Variants of a minibinder against a Nocardiaceae exonuclease domain-containing protein

The starting design is a 63-residue minibinder that lays its first helix across the target, an exonuclease domain-containing protein from Nocardiaceae. All structures and effects on binding here are computed predictions, not measurements.

Target: MKGRQLIVVDVHTTGPSFEAHDVFELAAIDVASGRVWDLALPIEARQLERADPTFLQLSGYHRRRLEEKAQQDLPAIAVELAALGDALAGNTLGGADPEIHAAFLSKLLHRHGVRARWHHLPADIAALTAGAHGISATNIPRLEVCCELWNVALPEFPSAMERAQAVAECFAAFDRSSGRESMMATLGWD

Starting design: NDNFPYEKMTRMALKFLLRILKKGYRIVSRDNPPDAEEQKAFILRRIRALRKLLGEDPDSRDL

Structure prediction before any mutation:
């Protein structure tokens, strides 16, 4: 009966390169249990100076005063990340373009000494949405479009948690539309 | 002036940046702030540079 669980992960970063840039906001949702992680993470002044201005603008980093709200207690951060690593172990990481979120999460976990292995096949809600709504594989929709198609609310400049919540709702809508839960029960798929 | 340091970035990072810049362009176009044309022009120069490195049409209207 119990299979792999879906863990939605979403990050806001200072820029596009997981080698050069850092996560300053991390959200995760275990969709089966409803457990959430919602972390604002400290960024050194040097790292902020190297940030891409468009990334900071679109995340609302300054507008939301994330520098002031960042958790400064490093042991507390490590505890939260270890718990997330445990939740991800053997489970499926999901998102809207999950490879990017996974790469940045891996860097963050490694920095805090957290070893975690999730299932190698991520769940991509944008691709699933395209399939369910008859959208061409060459026009995989952005998260905003996915939310419109599933009637899911998404704020204009969403936090990582707001995006993760919207993605989790899109996954739930996809599962209802696909009949996946009913097919699993009928056919006995693991 | 338009000498962006994108050549050392991975293909994944280039694609990620391109997606973010397109979103930035759409928002500036919608909100139309007093300096919207300057902001859009700067974003478009960055997009053009990224598209060249990705082997895409730098003048594509897919924004």
């Amino acid at each position: 009966m119990k299979g792999r669980q879906l863990i939605v992960v979403d990050v806001h970063t200072t820029g596009p390169s997981f080698e050069a840039h850092d996560v300053f906001e991390l959200a995760a949702i275990d969709v089966a249990s409803g457990r959430v992680w919602d972390l604002a993470l400290p960024i050194e002044a040097r790292q902020l100076e190297r940030a891409d201005p468009t990334f900071l603008q679109l995340s609302g980093y300054h507008r939301r005063r994330l520098e002031e709200k960042a958790q400064q207690d490093l042991p507390a951060i490590a505890v939260e990340l270890a718990a997330l690593g445990d939740a991800l172990a053997g489970n499926t990481l999901g998102g809207a373009d999950p490879e990017i979120h996974a790469a940045f999460l891996s860097k963050l976990l490694h920095r805090h000494g957290v070893r975690a292995r999730w299932h190698h096949l991520p769940a991509d809600i944008a691709a699933l949405t395209a399939g369910a709504h008859g959208i061409s594989a060459t026009n995989i929709p952005r998260l905003e479009v996915c939310c419109e198609l599933w009637n899911v609310a998404l704020p204009e400049f969403p936090s990582a948690m707001e995006r993760a919540q919207a993605v989790a709702e899109c996954f739930a809508a996809f599962d209802r539309s696909s009949g996946r839960e009913s097919m699993m029960a009928t056919l006995g798929w693991d | 002036n338009d000498n962006f340091p994108y050549e050392k970035m991975t293909r994944m990072a280039l694609k990620f940046l391109l997606r973010i810049l397109k979103k930035g362009y759409r928002i500036v176009s919608r909100d139309n702030p007093p300096d919207a044309e300057e902001q859009k022009a700067f974003i478009l120069r960055r997009i053009r540079a990224l598209r060249k490195l990705l082997g895409e049409d730098p003048d594509s209207r897919d924004l």

On binder helix 1, Met12, Ala13, Phe16, Leu17 and Ile20 cover a largely nonpolar patch around target Pro16, Phe55, Ile100 and Phe104. Binder Arg19, Lys23 and Arg30 form salt bridges with target Asp97, Glu144 and Glu156, respectively, and Arg46 on binder helix 2 pairs with target Asp52. Each round modifies the best design so far, called the reference.

Round 1 is A13E+F16Y. Binder Ala13 rests on target loop residues Pro16 and Ser17, and binder Phe16 sits among target Pro16, Phe55, Ile100 and Phe104. The pair greatly improves predicted binding and becomes the reference. Glu13 adds packing on target Phe18 and a hydrogen bond to its backbone, while Tyr16 hydrogen-bonds to target Thr13. A firmer hold on the loop probably helps, though neither swap is isolated.

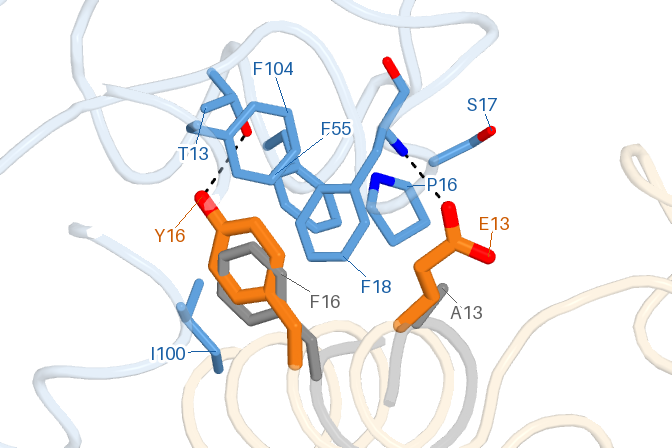
A13E+F16Y, with old side chains in gray, new ones in orange, and target residues including Thr13, Pro16 and Phe18 in blue. The close-ups each come from a single predicted structure, whose polar contacts are dashed; the description keeps to bonds found in a majority of the models.

Round 2 is M12Q+E13W+L21I+L63F. Binder Met12 contacts target Phe18, Glu99 and Ile100, and Glu13 holds the target loop. Binder Leu21 grazes target Thr54, while the binder's terminal Leu63 has no stable contact. The set is predicted to be highly unfavorable for binding and is dropped. No reliable pose emerges. Losing the Glu13 carboxylate is one possible cause.

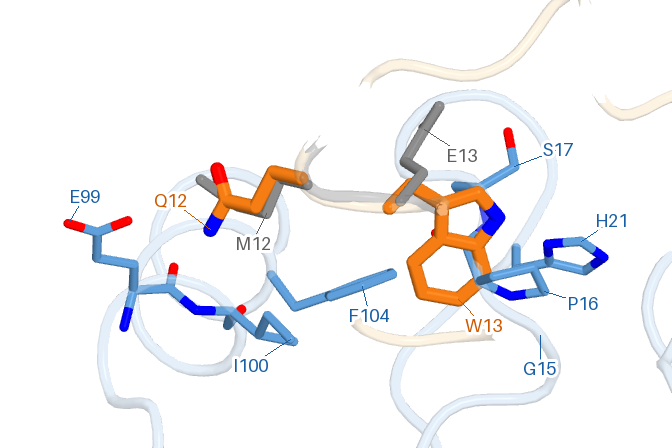
E13W and M12Q overlaid on the reference pose, near target Pro16, Ser17, Glu99 and Ile100.

Round 3, E13L+R26W, replaces the binder's loop-contacting Glu13 and its Arg26, which lies against the like-charged target Arg142. Under these swaps, predicted affinity moves sharply downward, and the reference stays. The binder cannot be placed with confidence. Leucine's side chain cannot hydrogen-bond to the loop, which may matter, as may the bulk of Trp26.

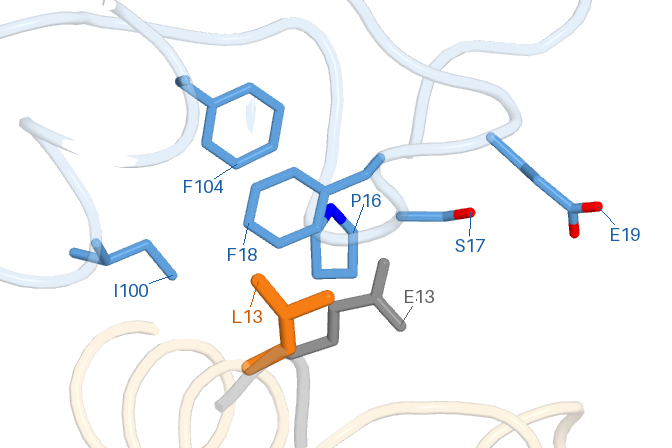
E13L beside target Pro16, Ser17 and Phe18.

Round 4 is L17A alone. Binder Leu17 leans on target Pro16 and Phe55. The swap improves modelled binding and is carried forward. Ala17 keeps only the Pro16 contact, binder Arg46 gains a hydrogen bond to target Thr54, and binder Ile20 leaves that threonine. These shifts do not clearly explain the gain.

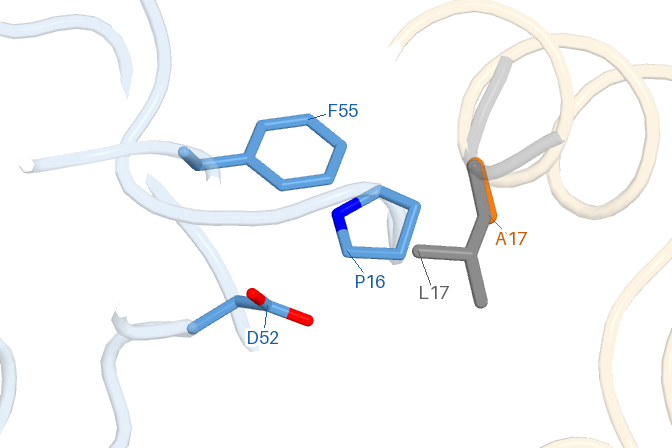
L17A with target Pro16, Asp52 and Phe55.

Round 5 is K15M+Y16I. Binder Lys15 brushes target Asp97, and binder Tyr16 occupies the nonpolar patch while bonding to target Thr13. The pair is computed to be unfavorable for binding and is set aside. Met15 makes no lasting contact, and Ile16 loses target Thr13 and Phe104. A short, branched side chain probably spans this patch less well than an aromatic ring.

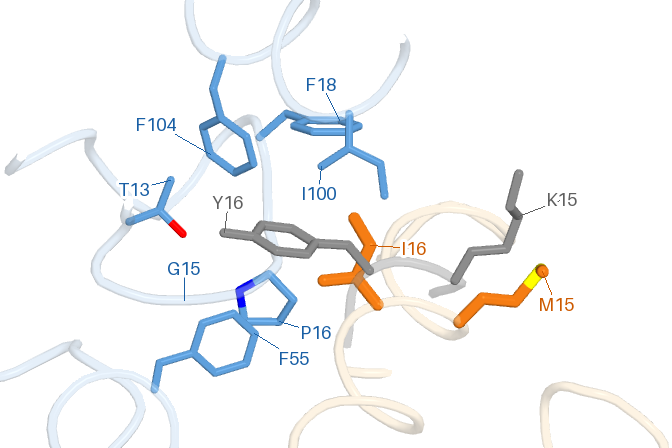
K15M+Y16I among target Thr13, Pro16, Phe55, Ile100 and Phe104.

Round 6 is A17L+R26K+R30K. Binder Ala17 touches target Pro16, binder Arg26 meets target Arg142, and binder Arg30 pairs with target Glu156. Under this set, expected affinity hardly moves, so the reference stands. Leu17 regains target Phe55, Lys26 has no steady partner, and Lys30 only skims Glu156. Binder Tyr16 also loses its hydrogen bond. Gains and losses may cancel, or each may be minor.

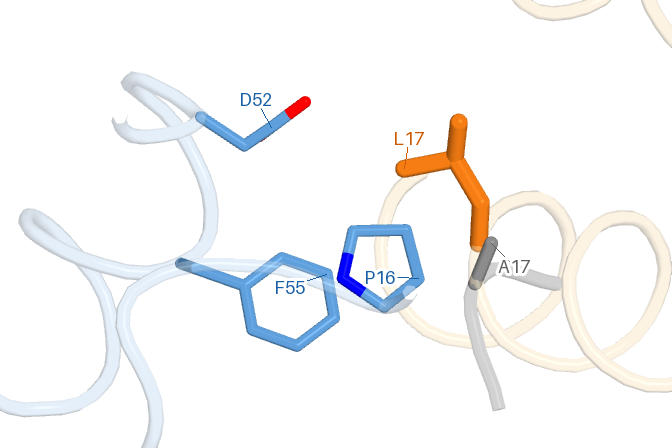
A17L facing target Pro16, Asp52 and Phe55.

Round 7 is M9Y+Y16F+D31L. Met9, in the binder's opening loop, touches target Pro16, binder Tyr16 bonds to target Thr13, and binder Asp31 sits near the like-charged target Glu156. The combination improves predicted binding and becomes the reference. Tyr9 covers target Pro16 and Ser17, Phe16 keeps the ring's packing, and Leu31 removes a likely repulsion. Binder Glu13 gains a hydrogen bond to Ser17, and binder Phe4 meets target Pro53. The credit cannot be divided, but the bond to Thr13 appears dispensable.

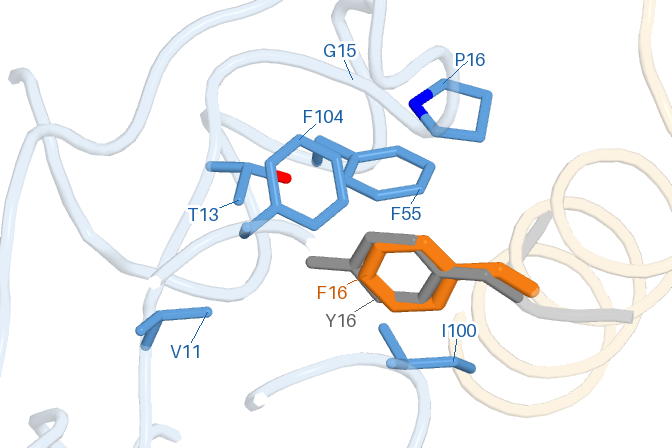
Y16F among target Thr13, Pro16, Phe55, Ile100 and Phe104.

Round 8 is Y9A+R19Q+R26Q+R46P. Binder Tyr9 lies on the target loop and binder Arg26 on target Arg142, while binder Arg19 and Arg46 pair with target Asp97 and Asp52. The set is strongly unfavorable for modelled binding and is dropped. Ala9 and Pro46 lose contact, and the glutamines hydrogen-bond to Asp97 and Arg142. Lost packing, lost salt bridges and a proline within helix 2 could all contribute.

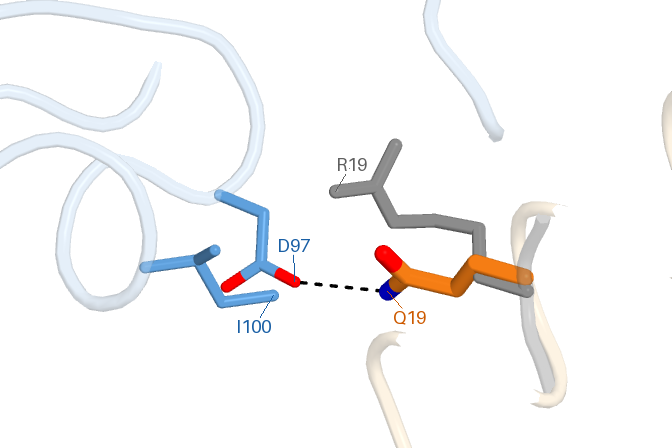
R19Q next to target Asp97 and Ile100.

Round 9 is Y9V+E13Y. Binder Tyr9 and Glu13 both lie on the target loop, with Glu13 bonding to its Ser17 and the backbone of its Phe18. Under this pair, computed affinity moves far downward, and the reference is unchanged. There is no dependable pose to inspect. Plausibly, valine covers less of the loop and tyrosine cannot reproduce the carboxylate's bonding geometry.

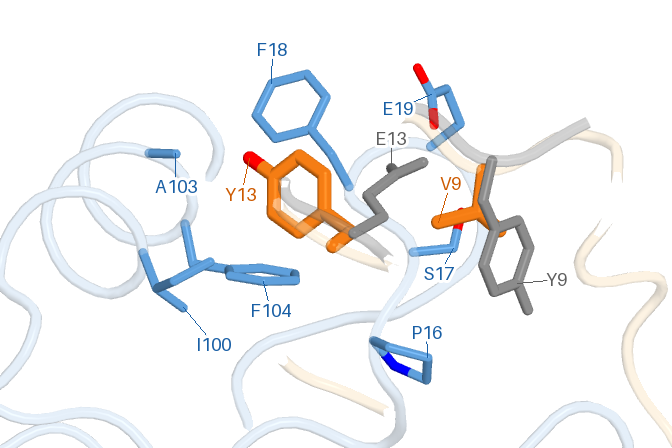
Y9V+E13Y near target Pro16, Ser17, Phe18 and Phe104.

Round 10, Y9T+E13S, puts small hydroxyl side chains at the same two loop-facing binder positions. It greatly weakens predicted binding and is not kept. Thr9 scarcely reaches target Ser17, and binder Phe4 leaves target Pro53. Ser13 hydrogen-bonds to the backbone of target Pro16 and Phe18 but lacks glutamate's packing, suggesting that this loop needs surface coverage as well as hydrogen bonds.

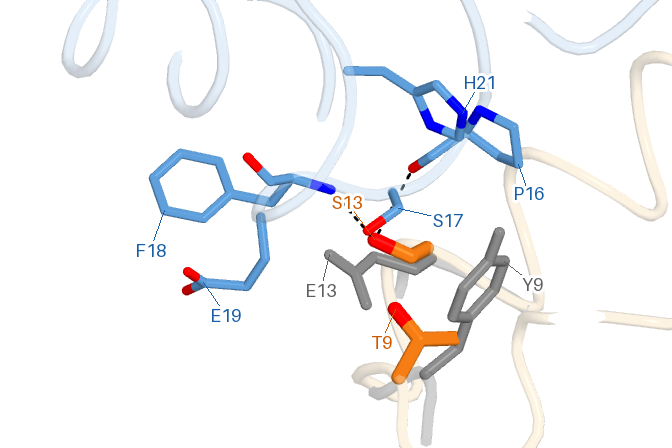
Y9T+E13S beside target Pro16, Ser17, Phe18 and His21.

Round 11 is F4Y+L53I. Binder Phe4 rests on target Pro53, while Leu53 on binder helix 2 has no regular partner. The pair is predicted to be roughly neutral for binding, and the reference stays. Tyr4 only grazes target Asp52 and Pro53, and Ile53 remains unengaged. Binder Phe42 now meets Pro53, perhaps compensating.

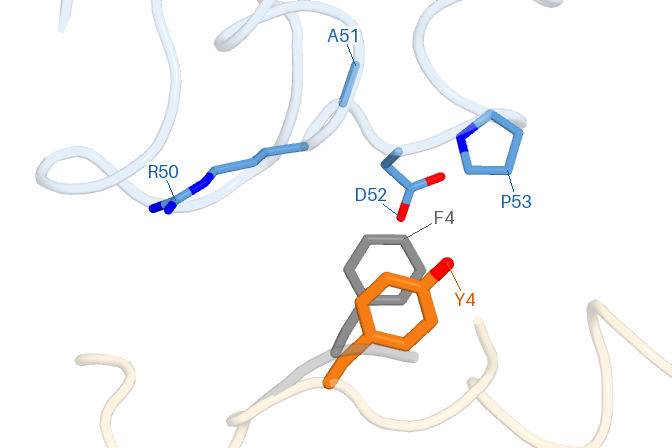
F4Y near target Asp52 and Pro53.

Round 12 is M12V+A17L+I20Q+I43L. Binder Met12 contacts target Phe18, Glu99 and Ile100. Binder Ala17 and Ile20 touch target Pro16 and Phe55, respectively, and Ile43 on binder helix 2 has no stable contact. Under this set, predicted affinity moves upward, giving a new reference. Val12 keeps only Phe18, Leu17 regains Phe55, Gln20 adds target Leu58, and Leu43 brushes target Thr54. Binder Tyr9 also reaches target His21. Broader packing around Phe55 and Leu58 may help, but Leu17 cannot be credited, since alanine did better when tested alone.

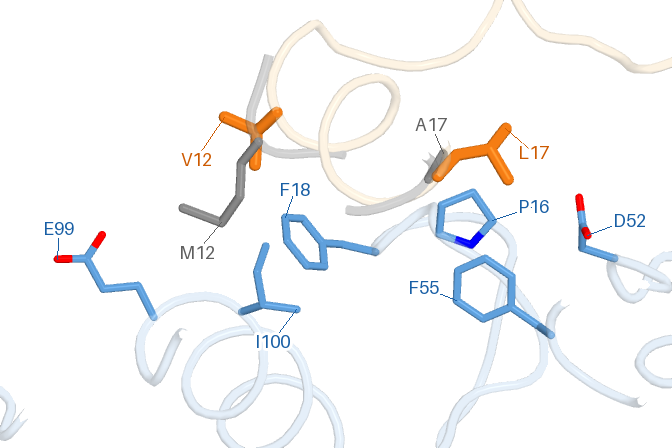
M12V and A17L with target Pro16, Phe18, Phe55, Glu99 and Ile100.

Round 13 is F16E+I27S. Binder Phe16 sits in the nonpolar patch, and binder Ile27 lies against target Glu156 and Phe157. The pair severely weakens modelled binding and is dropped. No trustworthy pose results. Burying a charge in that patch is probably costly, though shrinking Ile27 may add to the loss.

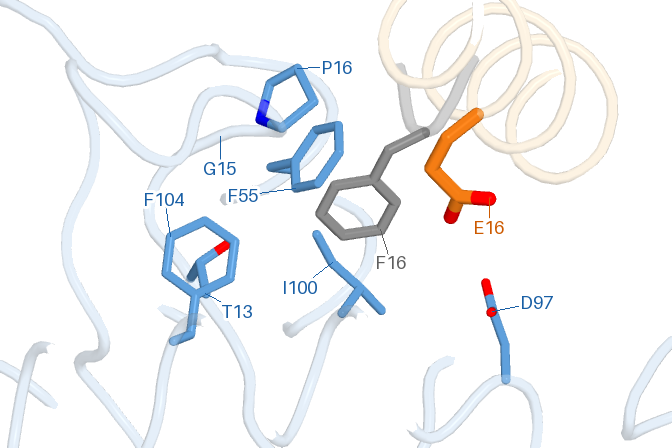
F16E among target Pro16, Phe55, Asp97, Ile100 and Phe104.

Round 14 is Y9M+I27H+L43S+R46M. Binder Tyr9 covers target Pro16, Ser17 and His21, and binder Ile27 meets target Glu156 and Phe157. On binder helix 2, Leu43 skims target Thr54 and Arg46 pairs with target Asp52. The set is computed to be very unfavorable for binding and is discarded. The binder shifts, Met9 keeps only Pro16, and Ser43 and Met46 make no steady contact. His27 adds target Leu58 and a hydrogen bond to Glu156, apparently too little to offset the losses.

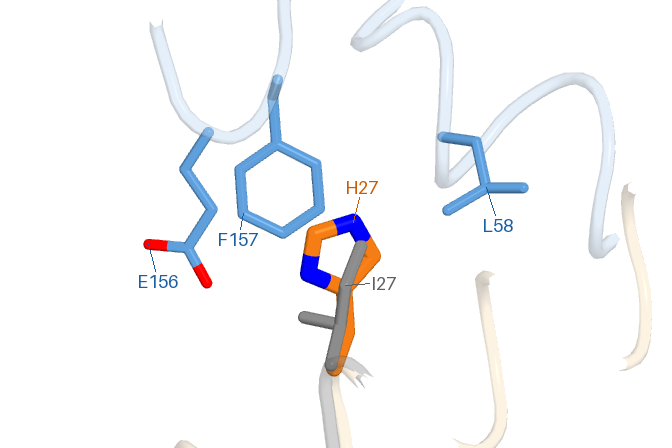
I27H with target Leu58, Glu156 and Phe157.

Round 15 is Q39L. Gln39, on binder helix 2, lightly touches target Gln57. Under this swap, expected affinity is essentially unmoved, and the reference stays. Leu39 has no persistent contact, which suggests a peripheral position.

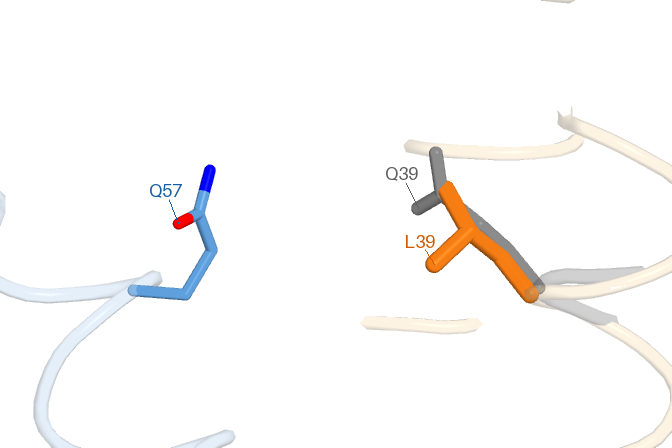
Q39L near target Gln57.

The best design is the round 12 variant, predicted to bind far better than the start and with a confidently modelled interface. It carries M9Y+M12V+A13E+I20Q+D31L+I43L, with binder Phe16 and Leu17 back as they began.

Final design: NDNFPYEKYTRVELKFLLRQLKKGYRIVSRLNPPDAEEQKAFLLRRIRALRKLLGEDPDSRDL

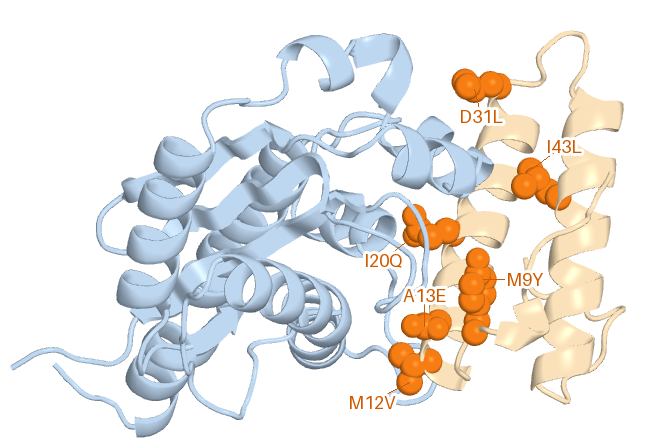
The whole final complex, with the target in pale blue, the binder in pale orange, and side chains that differ from the start as orange spheres.

The predictions favor a binder that grips the target's Pro16 to Phe18 loop and fills the neighboring nonpolar patch, although most of the evidence comes from combined swaps. On the binder, that means glutamate at 13 for both packing and hydrogen bonds, a broad side chain such as tyrosine at 9, and an aromatic ring at 16, with or without a hydroxyl. Around this core, the favored designs keep binder Arg19, Lys23, Arg30 and Arg46 opposite target Asp97, Glu144, Glu156 and Asp52, and binder Ile27 on target Phe157. An uncharged residue at binder position 31 may also suit the nearby Glu156.

There is room on the binder for methionine or valine at 12, alanine or leucine at 17, and isoleucine or glutamine at 20, while the swaps tried at 4, 39 and 53 matter little. The predictions argue against combinations that replace Glu13, shrink Tyr9, remove the ring at 16 or give up the Arg46 salt bridge.